The target was a DUF5104 domain-containing protein from Flavobacterium, possibly just one domain of it, and the binder was a nanobody.

Target sequence: MKILKTLFILAFLTFLSCKKEDKSFETPEKVAAHTFEVLKNIDKKTNEEFLQEVMTYQELKDLANNPNAKLGEIVKSKFESVSQKAFTDTSIRDFNDIKETGKTYNIDWSSITFSEFKHLVIEFDNMKGLRVETYFKNKDGQIYFVKSQSFYDGKGYRIVKLAEIVPKR

Starting nanobody: EVQLVESGGGVVQPGRSLRLSCAASGFTIRSYGMSWVRQAPGKGLEWIGDIDDRGDTFYNPSLKSLVTISRDDSTNTLYLQMNSLRAEDTAIYYCAKDSWGGGFYFDLWGKGTLVTVSS

The site spanned helices and strands. The target's helices offered I74, K78, F79 and a charged patch at R93, D94 and D97. Its strands set hydrophobic I122, F124, M127 and F151 alongside basic R131, K147 and K161. All structures and outcomes here were predictions, with no measurements behind them. Edited residues always belonged to the binder and their contact partners to the target, and each trial started from the best design so far, the incumbent.

The first trial made S99R in CDR3, where serine grazed target R131. Following this edit, the complex was predicted to be less stable, and serine stayed. Arginine only brushed L120 and R131, and its positive charge probably suited this basic neighbourhood poorly.

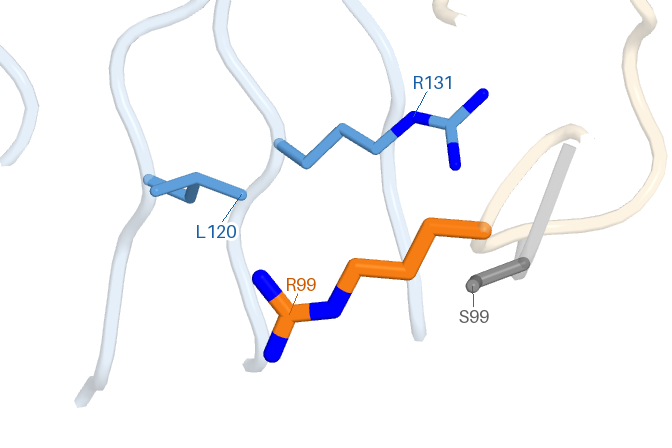
S99R with target L120 and R131, showing the old side chain in gray, the new in orange and target residues in blue. In every panel, a dashed line is a polar contact in that particular model; some don't hold up in repeat predictions, and the text doesn't count them.

Trial 2 combined D50L, R54N and F58D in CDR2 with F106Y in CDR3. D50 formed a salt bridge with K78, R54 paired with D94 and D97, F58 skimmed S81, and F106 rested on K78 and F124. When evaluated, these edits hurt predicted binding and were dropped. Y106 hydrogen-bonded to K78, but neutral L50 and N54 gave up the salt bridges, a plausible cost.

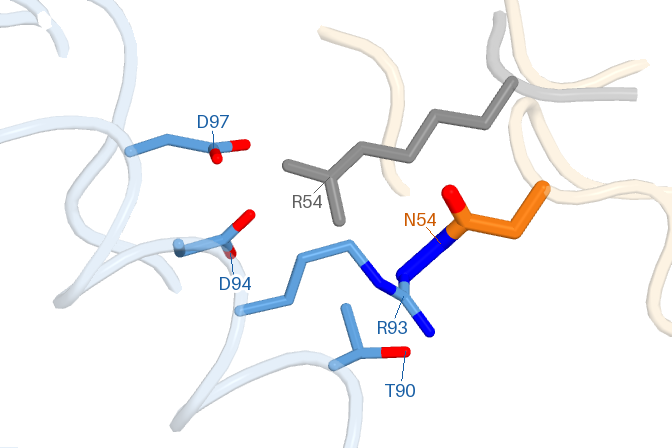
R54N with target T90, R93, D94 and D97.

Trial 3 returned to the serine beside target R131 with S99E. Predicted affinity turned out higher, and E99 entered the incumbent. Glutamate merely grazed K147, so the benefit may have come from general attraction to the basic strands.

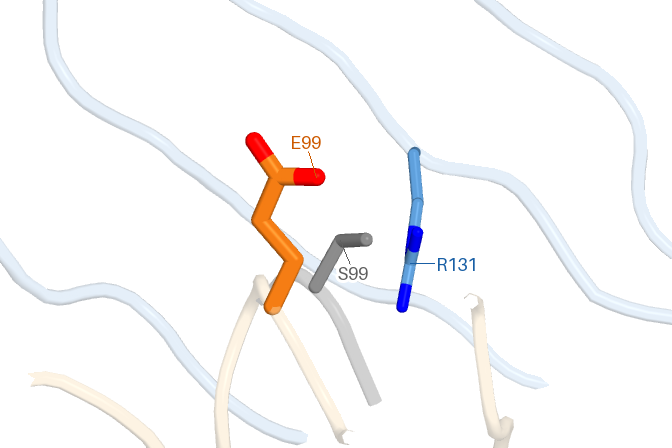
S99E with target R131.

Trial 4 paired D98E and F104L in CDR3. D98 had a salt bridge to R131, while F104 lay against K78, F79, M127 and F151. With these edits, binding was expected to be about the same, so the incumbent stood. E98 switched to K78, binder E99 picked up R131, and L104 kept most of the packing, suggesting an even exchange.

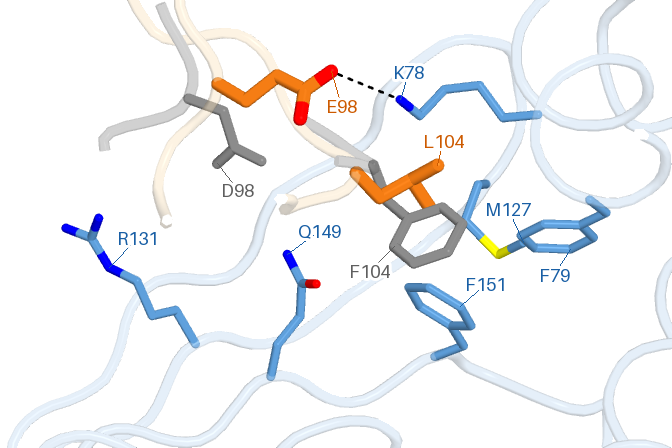
F104L and D98E with target K78, F79, M127, R131 and F151.

Trial 5 changed CDR3 through E99Y, W100F, Y105F and F106L. E99 had little contact, W100 covered R131 to E133 and K147 to Q149, Y105 met I122, F124 and R131, and F106 met K78 and F124. Afterwards the modelled complex was more stable, and all four edits were kept.

The pose shifted. Y99 lay against R131 and K147 and hydrogen-bonded to E133, F100 reached K161, A163 and E164, and F105 spread onto M127, G129 and Q149, while L106 made only light contact. Broader aromatic coverage of the strands probably helped, though no single edit could take the credit.

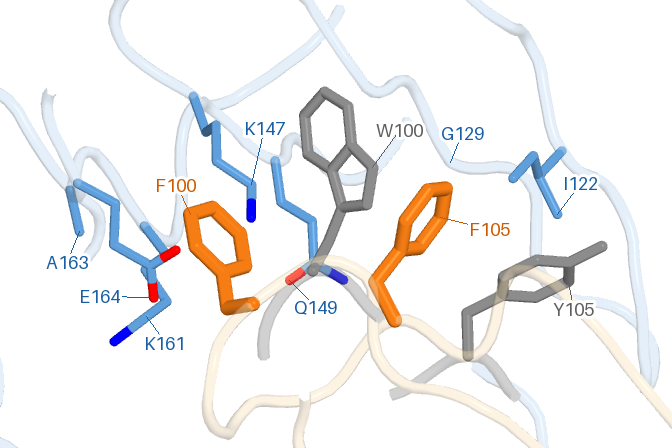
W100F and Y105F with target I122, G129, K147, Q149, K161 and E164.

Trial 6 brought Y59L in CDR2 together with Y99A, F100M and D107G. Y59 skimmed S81, Y99 and F100 lay across the strands, and D107 formed a salt bridge with R131. On evaluation, the set hurt predicted binding badly and was discarded. The pose moved, M100 settled near I122 and G129, A99 made little contact, and the salt bridge vanished. Smaller side chains apparently could not preserve the loop's hold.

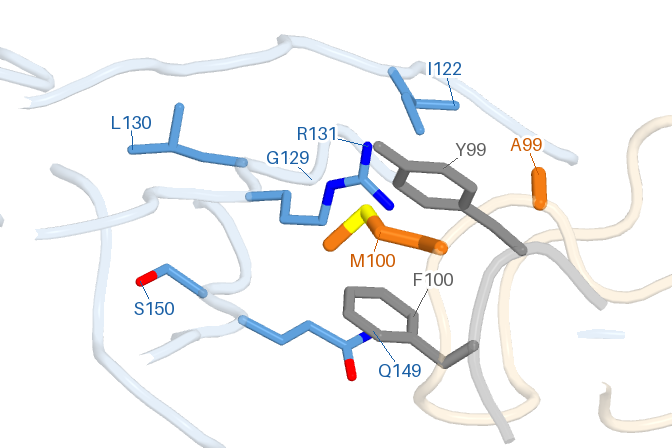
F100M and Y99A with target I122, G129, R131 and Q149, the old binder laid onto the new pose.

Trial 7 made G33T alone, at a CDR1 glycine with no lasting target contact. Computed affinity came out far lower, and glycine stayed. Threonine found no partner either, yet binder Y99 lost its hold on target E133 and K147. The effect seemed indirect: a branched side chain may have crowded the loops or restricted a backbone shape that glycine allowed.

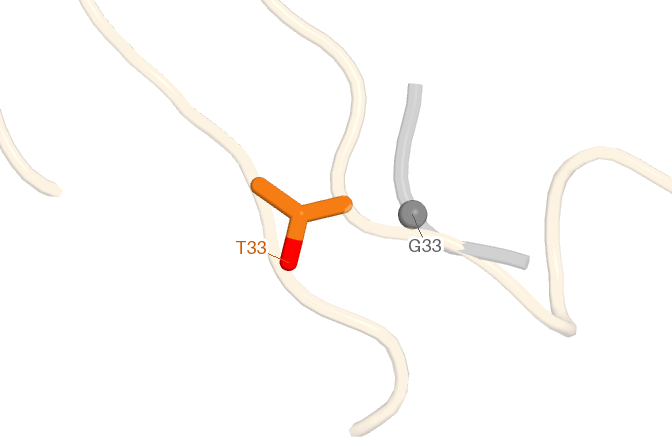
G33T, with no target residue close enough to be drawn.

Trial 8 spanned all three loops with S35K, R54Y, G102K and F105W. S35 brushed K78, R54 now leaned on R93, G102 grazed K161, and F105 covered the patch around I122 and M127. The prediction was that these edits would compromise binding, so none was kept. Y54 and W105 still made packing contacts, but K35 sat near target K78 and K102 near target R93. Repulsion between like charges was a likely contributor.

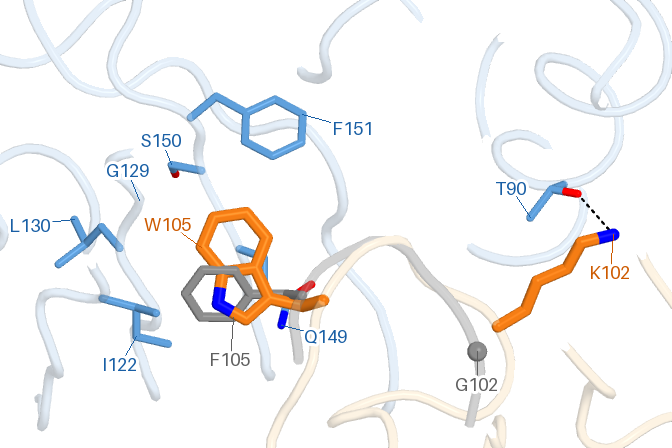
F105W and G102K with target T90, I122, G129, Q149 and F151.

Trial 9 added hydroxyl groups through F58Y and F104Y. F58 had no steady partner, whereas F104 nestled among target L60, V75, K78, F79, F87 and F151. The resulting complex was predicted to be about equally stable, leaving the incumbent in place. Y58 just reached S81, and Y104 occupied much the same pocket, which seemed to accept either ring.

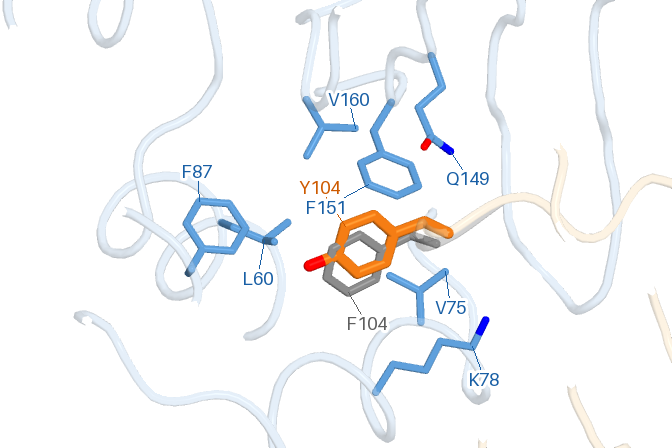
F104Y with target V75, K78, F87, Q149, F151 and V160.

Trial 10 combined G101N, F104T, F105I and D107Q. The backbone of G101 hydrogen-bonded to E164, both phenylalanines covered hydrophobic surface, and D107 paired with R131. Binding was computed, and the edits hurt it severely, so they were set aside. T104 traded its packing for a hydrogen bond to Q149, I105 covered less, and the bonds to E164 and R131 disappeared. Lost hydrophobic burial probably added to those polar losses.

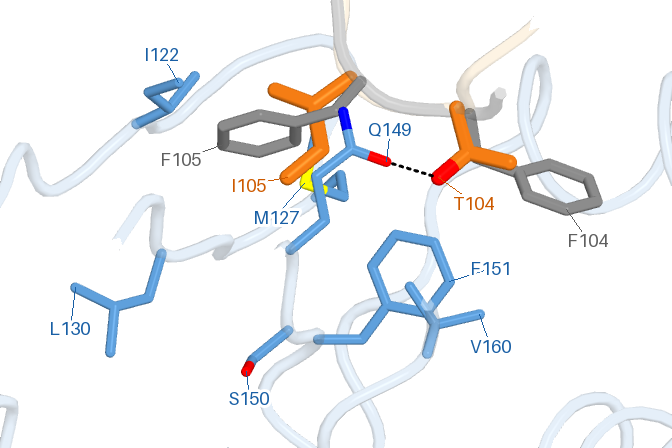
F105I and F104T with target I122, M127, Q149 and F151.

Trial 11 paired R54Y with F104Y. R54 pressed against the similarly charged R93, and F104 sat in its pocket by F79 and F151. Predicted affinity proved higher, and both edits joined the incumbent. Y54 lay along T90, R93 and D94, hydrogen-bonding to the side chain and backbone of D94. Y104 retained K78, F79 and F151, and binder D53 gained a salt bridge to target K161. Replacing repulsion with hydrogen bonds was a plausible reason, although neither edit was tried alone.

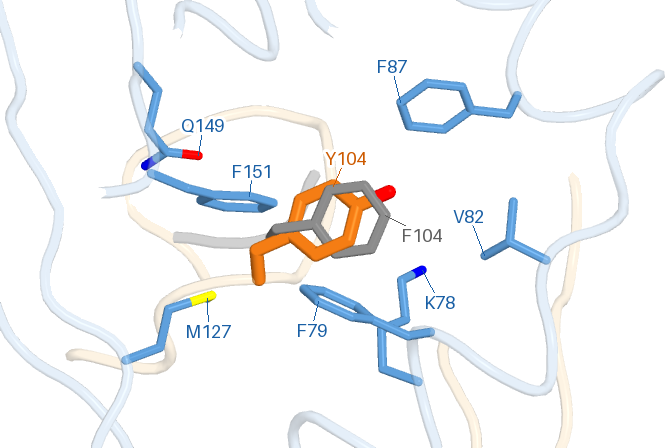
F104Y with target K78, F79, F87, M127 and F151.

Trial 12 made D53I, F100Q, G103W and F105M. D53 held K161, G103 brushed K78, F100 lay over K147 to Q149 and the neighbouring strand residues, and F105 touched I122, F124, M127 and F151, among others. These edits were expected to weaken binding greatly, and the incumbent remained. I53 lost contact, and M105 kept only I122 and Q149. New hydrogen bonds from Q100 and packing of W103 against F79 apparently could not compensate.

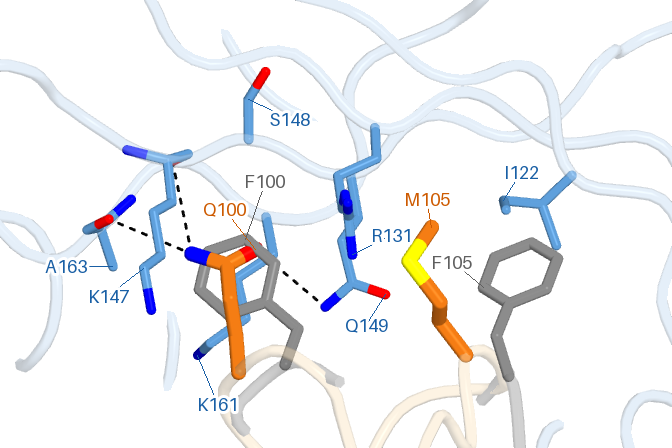
F105M and F100Q with target I122, K147, Q149, K161 and A163.

Trial 13 altered the same CDR3 contacts with F100N, G103E and F105I, adding D56E at a CDR2 aspartate paired with R93. Following these edits, the modelled complex was much less stable, and they were rejected. E56 lost the salt bridge despite keeping its charge, N100 made hydrogen bonds but covered less, and I105 no longer packed against F124 or M127. Shape probably mattered in each place.

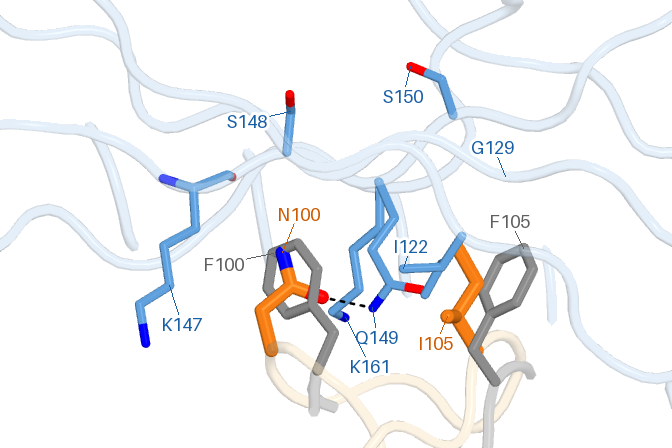
F105I and F100N with target I122, G129, K147, Q149 and K161.

Trial 14 combined D53N, F58Y, F100W and Y104F. D53 paired with K161, F58 now rested on S81, V82 and A86, F100 stretched from K147 to K161 and E164, and Y104 filled its pocket. Evaluation showed a large loss of predicted binding, so nothing was carried forward. F104 kept the same partners, but N53 lost the salt bridge, Y58 retained only A86, and W100 let go of K161 and E164. Several modest losses may have accumulated.

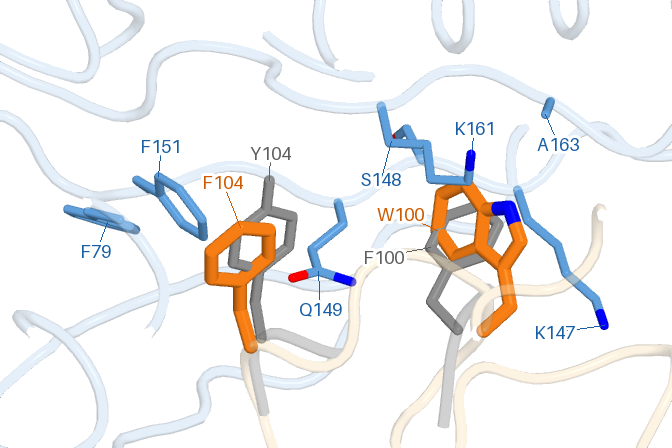
F100W and Y104F with target F79, K147, Q149, F151 and K161.

Trial 15 made F100K and F105Y, changing the rings that lay by target K147 and M127 respectively. Predicted affinity turned out far lower, and both phenylalanines stayed. K100 kept only E164, Y105 lost K128, G129 and Q149, and binder D53 lost its salt bridge. Lysine was probably a poor match for target K147 and K161, though its effect could not be separated from the tyrosine's.

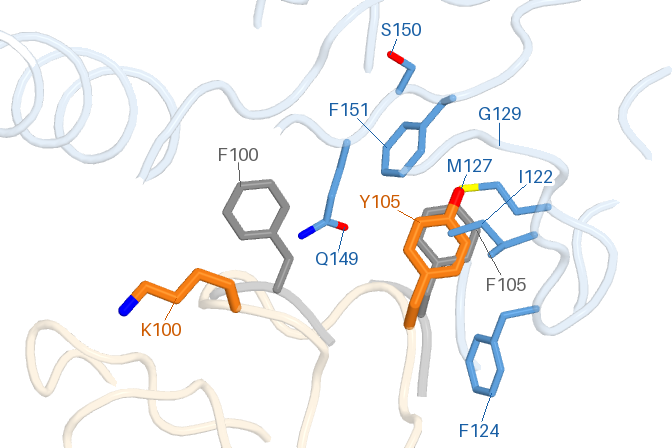
F105Y and F100K with target I122, F124, M127, G129, Q149 and F151.

The best design overall came from trial 11. It carried R54Y, S99Y, W100F, F104Y, Y105F and F106L, and was predicted to bind far better than the start, with a confidently modelled interface.

Final nanobody: EVQLVESGGGVVQPGRSLRLSCAASGFTIRSYGMSWVRQAPGKGLEWIGDIDDYGDTFYNPSLKSLVTISRDDSTNTLYLQMNSLRAEDTAIYYCAKDYFGGGYFLDLWGKGTLVTVSS

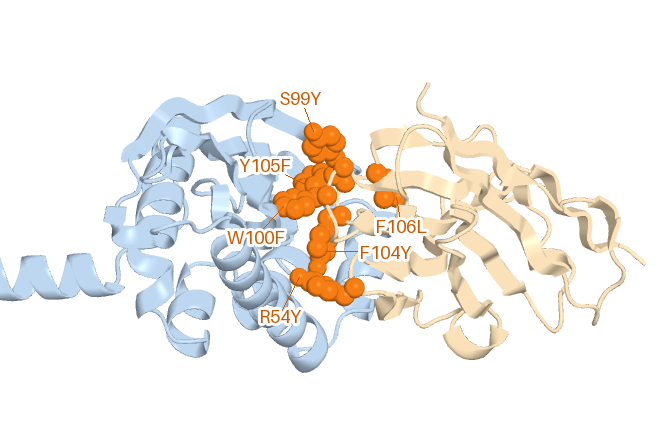
The whole final complex, with the target pale blue, the binder pale orange and side chains that differ from the start as orange spheres.

What the predictions favored was an aromatic CDR3 spread over the target's strands: tyrosine at binder position 99 against R131 and K147, phenylalanine at 100 by K147 and K161, and phenylalanine at 105 over I122, F124 and M127. Position 104 seemed more tolerant, accepting leucine, phenylalanine or tyrosine. In CDR2, they favored Y54 against target D94, with aspartates at 50, 53 and 56 facing target K78, K161 and R93. The binder's framework L45, W47 and W109 supplied further packing but were never varied.

The predictions argued against positive charges beside the target's basic residues, against replacing the phenylalanines at binder positions 100 and 105, and against threonine in place of binder G33. Most of these preferences emerged from combined edits, so they applied most securely to the side chains working together.